# Fitting a minibinder to a FAS1 domain

The site on this FAS1 domain-containing protein from Daphnia poses a problem of mixed chemistry. Its mostly helical surface sets nonpolar side chains among hydroxyls, amides and charges, and a binder that covers a polar group must compensate for the water it displaces.

The target sequence: MKLSLLFLGLFLVATSLSNPAPESIMELLLKARQDRLSTLVQAIQAAGLAETLQKEGPFTLFAPVNDAFKKLPEESVAKLTATPTELKKFLLRHVVKGNIPLSELKTGDLTSLEGGISKITVSAPDNITVDKAKIYAPMNLTSTTAVNGVIHFIDHVLLP

The starting minibinder, 87 residues long: MSLREELIELYEQLRRLLRGDERRIRRVGRRYLRQVRRLQGEVERFFRRRGLEPPPSDRPFDPDDPDVRQVVFHMIFYLRGVIDRMQ

Predicted structure:
């Protein structure tokens, strides 16, 4: 435990001090998991998608926070937890090819890697939705930008 | 019953438990606590004997956690990862 915490701390300091290149999506998720993303991180690891989010891209990830999982309908919980294939499809529903920062999101449709459509609605600069999910405005975050994409935090999971 | 079969059985029990309300989840979850701890120990030994690292578990199984649904979700995903890495 202490070694893991020290290693994580050293990693963060090292990347900040060396004219930092942005971290990968997976590295940013691991940094944030203690706060509100621990369920998503565990799901990504269980589905075998960590390597993809570490090394491939560019991706735009709509990352549901822990509270978003609490809002899942019962039948959706049963489906996403049934098999590794269903968990992977669920997670890929949240990934869009390409790097789309918050300022470049426009009202319209995006196609996920799973194939489902994510309907973006921009009603104000700080009021953007993906389907029913609100994107949190990251006013206090130092970065949601990764070397291989961008992360937008959302308050509901995306369903097909 | 093999370790893998026990893990699958626990996985299915927790999937069913997640459909209950928080009161039921805490009550029934307390009954599973010793089984969960034993099986996690057996998983660690299974992987170590083979020179492998077990899948990580970032959140302890604590039925009294203020966010007990997340505790159960974490355990379900942990078990999914373990079961898939056993043959």
């Amino acid at each position: 435990m202490k070694l893991s915490l020290l290693f994580l701390g050293l990693f963060l300091v090292a990347t900040s001090l060396s004219n930092p290149a942005p971290e990968s999506i997976m590295e940013l998720l691991l940094k944030a998991r203690q706060d509100r993303l621990s369920t998503l991180v565990q799901a990504i690891q269980a589905a075998g998608l960590a390597e993809t989010l570490q090394k491939e891209g560019p991706f735009t990830l709509f990352a549901p926070v822990n509270d978003a999982f609490k809002k899942l309908p019962e039948e959706s919980v049963a489906k996403l937890t049934a098999t590794p294939t269903e968990l992977k499809k669920f997670l890929l529903r949240h990934v869009v090819k390409g790097n789309i920062p918050l300022s470049e999101l426009k009202t319209g449709d995006l196609t996920s890697l799973e194939g489902g459509i994510s309907k973006i609605t921009v009603s104000a600069p700080d009021n953007i939705t993906v389907d029913k999910a609100k994107i949190y405005a990251p006013m206090n975050l130092t970065s949601t930008t990764a070397v291989n994409g961008v992360i937008h935090f959302i308050d509901h999971v995306l369903l097909p | 019953m093999s370790l893998r079969e026990e893990l699958i059985e626990l996985y299915e029990q927790l999937r069913r438990l997640l459909r209950g309300d928080e009161r039921r989840i805490r009550r029934v979850g307390r009954r599973y606590l010793r089984q969960v701890r034993r099986l996690q120990g057996e998983v660690e030994r299974f992987f170590r004997r083979r020179g492998l690292e077990p899948p990580p578990s970032d959140r302890p199984f604590d039925p009294d956690d203020p966010d007990v649904r997340q505790v159960v979700f974490h355990m379900i995903f942990y078990l999914r990862g373990v079961i898939d890495r056993m043959q």

All structures here are models, and every verdict on binding is a prediction drawn from them, not a measurement. Each design alters the parent sequence, the best so far, and its substitutions carry forward only if it becomes the new parent.

## Helix 3 and the loop before it

What does D67N/Q70R do? Binder Asp67 forms a salt bridge with target Lys70 but lies near the target's own Asp67, while binder Gln70 hydrogen-bonds to target Thr39 and Asn66. The pair is computed to be unfavorable. The design cannot be placed reliably on the target, so its contacts offer no explanation.

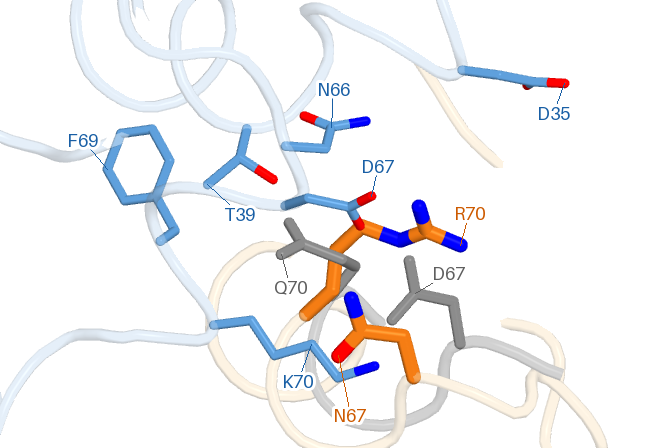
D67N/Q70R near target Thr39, Asn66, Asp67 and Lys70, with old side chains gray, new ones orange and target residues blue. Here and below, any dashes link polar atoms that lie close in one sampled model; the text follows the consensus of the predictions, so the two can differ.

How does F73Y fare, adding a hydroxyl to a ring that rests against target Thr39, Phe69 and Val77? It is predicted to boost binding greatly and gives the new parent sequence. Tyr73 leaves Val77, keeps the other contacts and hydrogen-bonds to the backbone of Phe69, which probably anchors the ring.

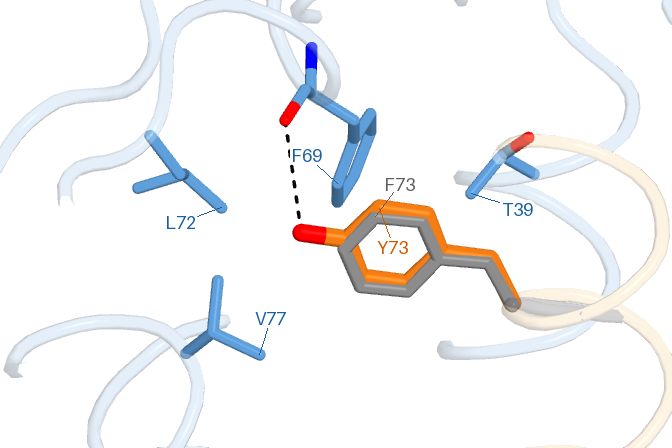
F73Y beside target Thr39, Phe69 and Val77.

What follows from R80Q, where the arginine lies against target Ala46, Pro84 and Leu87? This substitution is computed to be strongly unfavorable. Gln80 trades that packing for hydrogen bonds to the backbone of target Thr81 and Thr83, apparently a poor replacement for contact along arginine's long side chain.

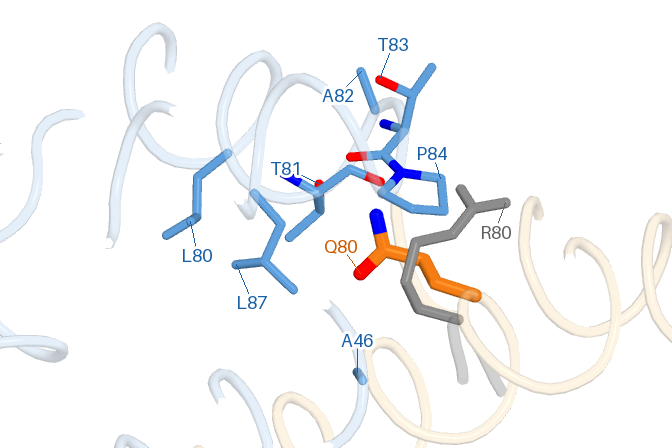
R80Q among target Ala46, Thr81, Thr83, Pro84 and Leu87.

What about Q70D/Y73W? In the parent sequence, binder Gln70 hydrogen-bonds to target Ser38 and Asn66, and binder Tyr73 meets target Thr39 and Phe69. Together the substitutions are predicted to boost binding, and both carry forward. Asp70 forms a salt bridge with target Lys70, while Trp73 gives up the backbone hydrogen bond but adds target Leu72, Val77 and Leu80. Charge pairing, broader nonpolar contact or both could be responsible.

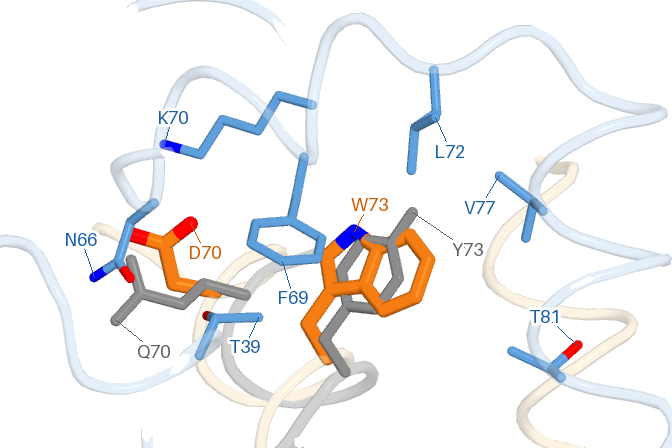
Q70D/Y73W with target Asn66, Phe69, Lys70, Leu72 and Val77.

How does W73M change a position that spans target Thr39, Phe69, Leu72, Val77 and Leu80? It is predicted to diminish binding sharply. Met73 retains only Val77, suggesting that a flexible nonpolar chain cannot cover this patch as a broad ring does.

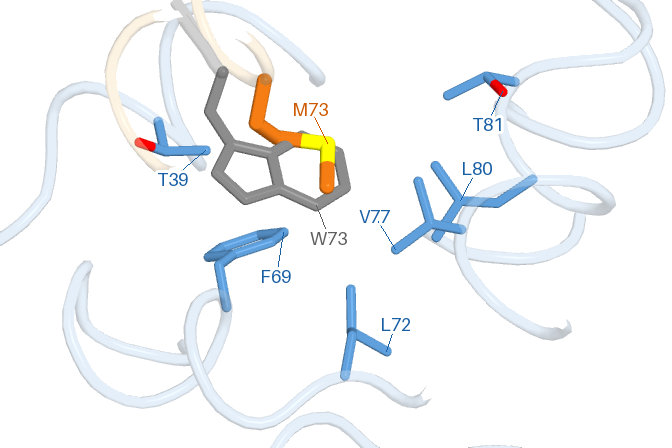
W73M facing target Thr39, Phe69, Leu72, Val77 and Leu80.

And W73V, which offers the same patch a branched side chain? Valine is computed to be highly unfavorable. It only grazes target Thr39, and binder Arg15 also loses hydrogen bonds. Taken together, the variants at position 73 point to a need for aromatic bulk.

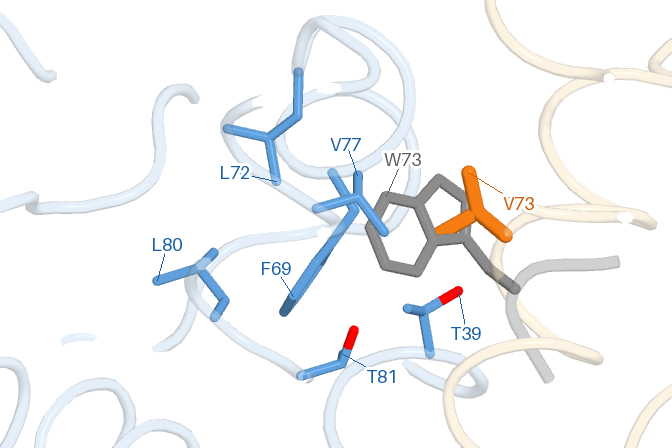
W73V facing target Thr39, Phe69, Leu72, Val77 and Leu80.

## Contacts around target Thr81

What happens with R15Q in helix 1, where the arginine hydrogen-bonds to target Thr81 and the backbone of target Ala78? The substitution is predicted to diminish binding. Gln15 keeps the bonds to Thr81 but loses Ala78, plausibly because it is too short to bridge both.

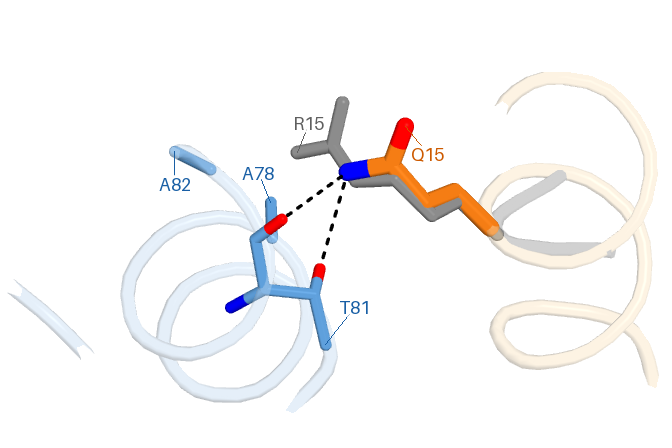
R15Q near target Ala78, Thr81 and Ala82.

How does I76V/Y78L fare, given that these helix 3 residues only brush target Thr81 and Gln42, respectively? The design is computed to be unfavorable. Val76 now rests on Thr81, and Leu78 remains marginal. These local contacts do not explain the result, though binder Pro56, Arg80 and Arg85 lose contacts elsewhere.

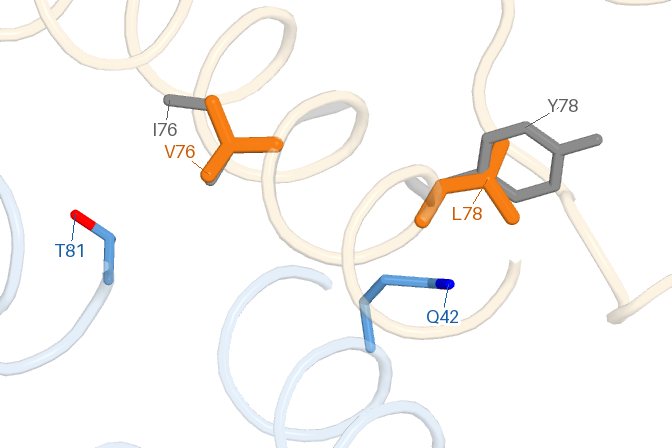
I76V/Y78L with target Gln42 and Thr81.

## The polar edges

What is the effect of R69K, at an arginine that leans on target Lys70? Predicted binding is essentially unchanged, and the parent sequence stays. Lys69 makes the same contact, so either long, positive side chain seems to serve.

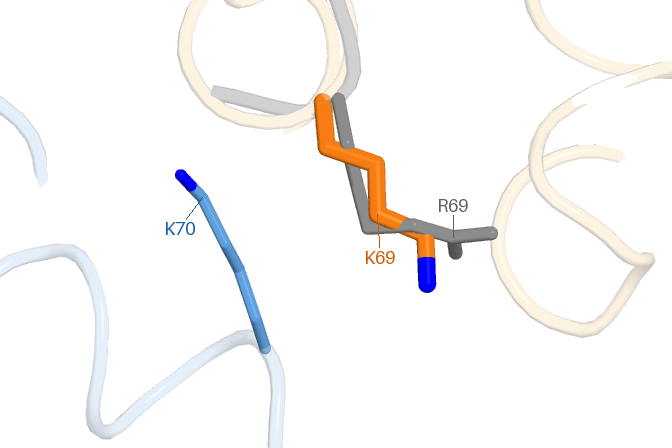
R69K beside target Lys70.

What does H74V do, removing a histidine that touches and hydrogen-bonds to target Gln42? It is computed to be favorable and joins the parent sequence. Val74 sits against target Ser38 and Gln42, and the backbone of binder Asp58 gains a hydrogen bond to Gln42. A compact side chain may fit better here and free that glutamine to engage the loop.

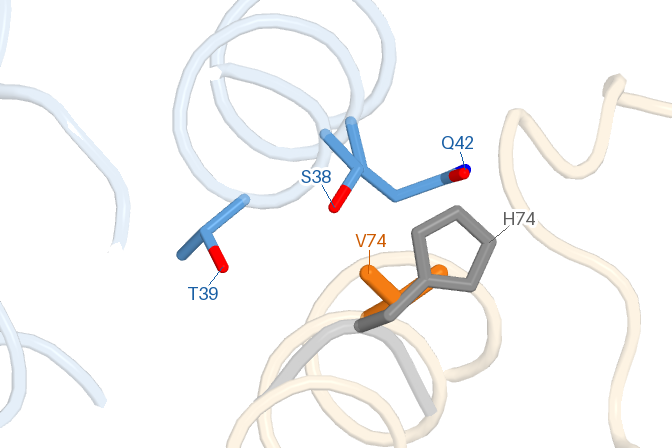
H74V near target Ser38, Thr39 and Gln42.

How does that loop respond to D58S, where the aspartate touches target Val41 besides making its backbone bond? Serine is predicted to boost binding and is kept. Ser58 preserves both contacts and adds hydrogen bonds to target Gln42 and the backbone of target Ser38. Its small hydroxyl, able to donate as well as accept, likely suits these neutral partners better than a carboxylate.

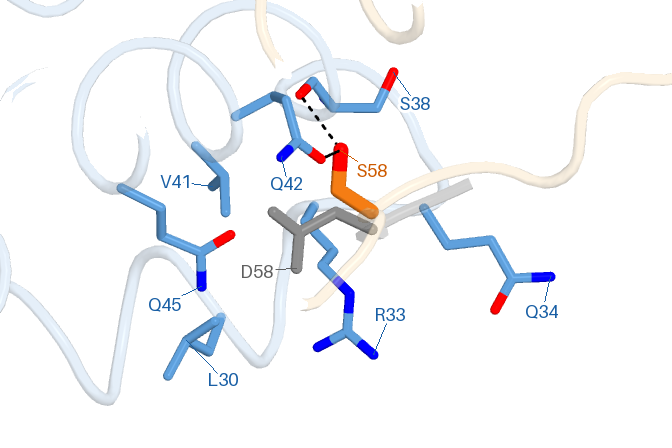
D58S beside target Ser38, Val41 and Gln42.

## The hollow by target Ala43 and its surroundings

What comes of D70Q/F77L? Binder Asp70 engages target Asn66 and Lys70, while binder Phe77 nestles among target Thr39, Gln42, Ala43, Phe69, Leu80 and Leu87. The combination is computed to be very unfavorable. Gln70 makes hydrogen bonds but no salt bridge, and Leu77 loses Thr39, Phe69 and Leu80. Either loss could contribute.

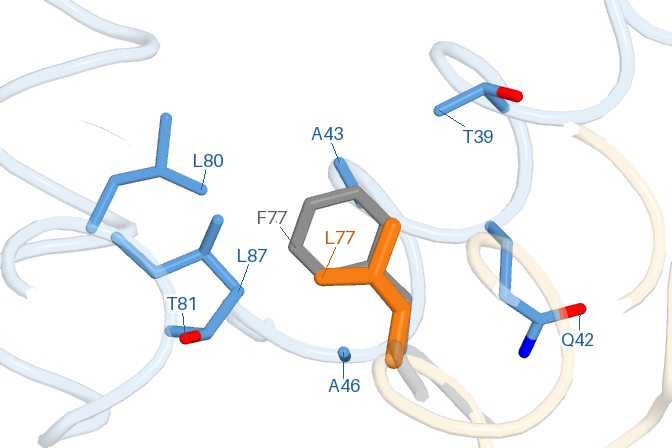
F77L among target Thr39, Gln42, Ala43, Leu80 and Leu87.

What about L18I/R80L, where binder Leu18 skims target Val77 and binder Arg80 lies on target Ala46 and Pro84? The pair is computed to be roughly neutral and is not kept. Ile18 stays peripheral, and the new leucine contacts target Thr83 and Pro84. Set beside R80Q, this hints that packing against Pro84 matters more than charge, although the second substitution clouds the comparison.

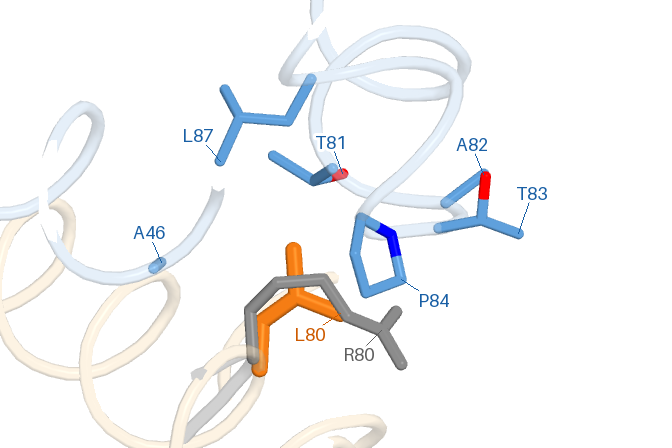
R80L near target Ala46, Thr83 and Pro84.

How does F77I fare on its own, replacing the ring that reaches from target Gln42 and Ala43 to Thr39, Phe69, Leu80 and Leu87? It is predicted to diminish binding greatly. Ile77 retains only Gln42 and Ala43, so it probably lacks the reach to fill the hollow.

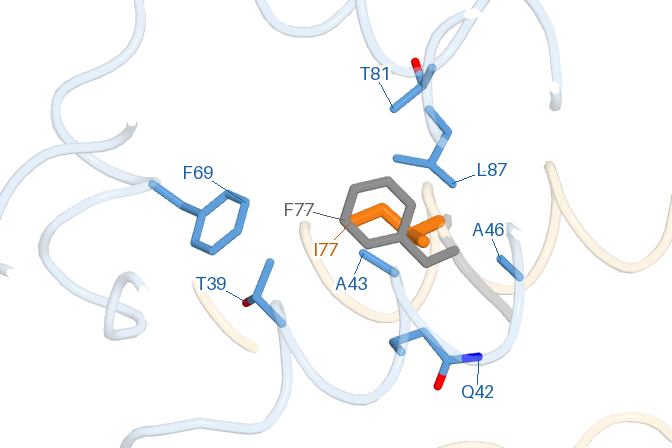
F77I among target Thr39, Gln42, Ala43, Phe69 and Leu87.

What results from R69G/F77R, which changes both that ring and the arginine resting on target Lys70? This design is computed to be strongly unfavorable, and its position on the target is uncertain. Burying a charge and loosening a helix with glycine are plausible costs, but there are no dependable contacts to confirm either.

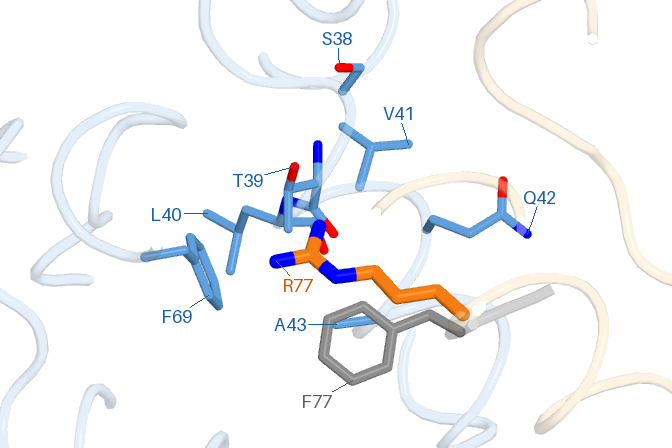
F77R laid onto the parent's pose, near target Thr39, Gln42, Ala43 and Phe69.

## What this target wants

The best design carries D58S/Q70D/F73W/H74V and is predicted to bind far better than the start: MSLREELIELYEQLRRLLRGDERRIRRVGRRYLRQVRRLQGEVERFFRRRGLEPPPSSRPFDPDDPDVRDVVWVMIFYLRGVIDRMQ

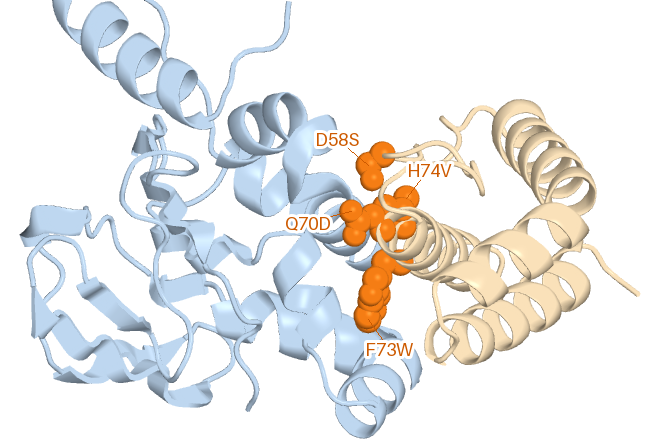
The final complex, with the target pale blue, the binder pale orange and side chains that differ from the start as orange spheres.

The predictions favor two large aromatic side chains on binder helix 3: Trp73 across the patch around target Phe69 and Val77, and Phe77 in the neighboring hollow. Tyrosine also does well at 73, and tryptophan's advantage over it is seen only together with Asp70, which pairs with target Lys70.

Around this core, they favor a compact valine at binder position 74 and a small hydrogen-bonding serine at 58, both facing target Ser38 and Gln42. Arginine at 15 bridges target Ala78 and Thr81, and position 80 appears to need a side chain that lies against target Pro84. Position 69 accepts arginine or lysine.

The predictions argue against glutamine at binder position 15 or 80, against the pairs D67N/Q70R and I76V/Y78L, and especially against giving up the aromatic ring at 73 or 77, even for another nonpolar side chain.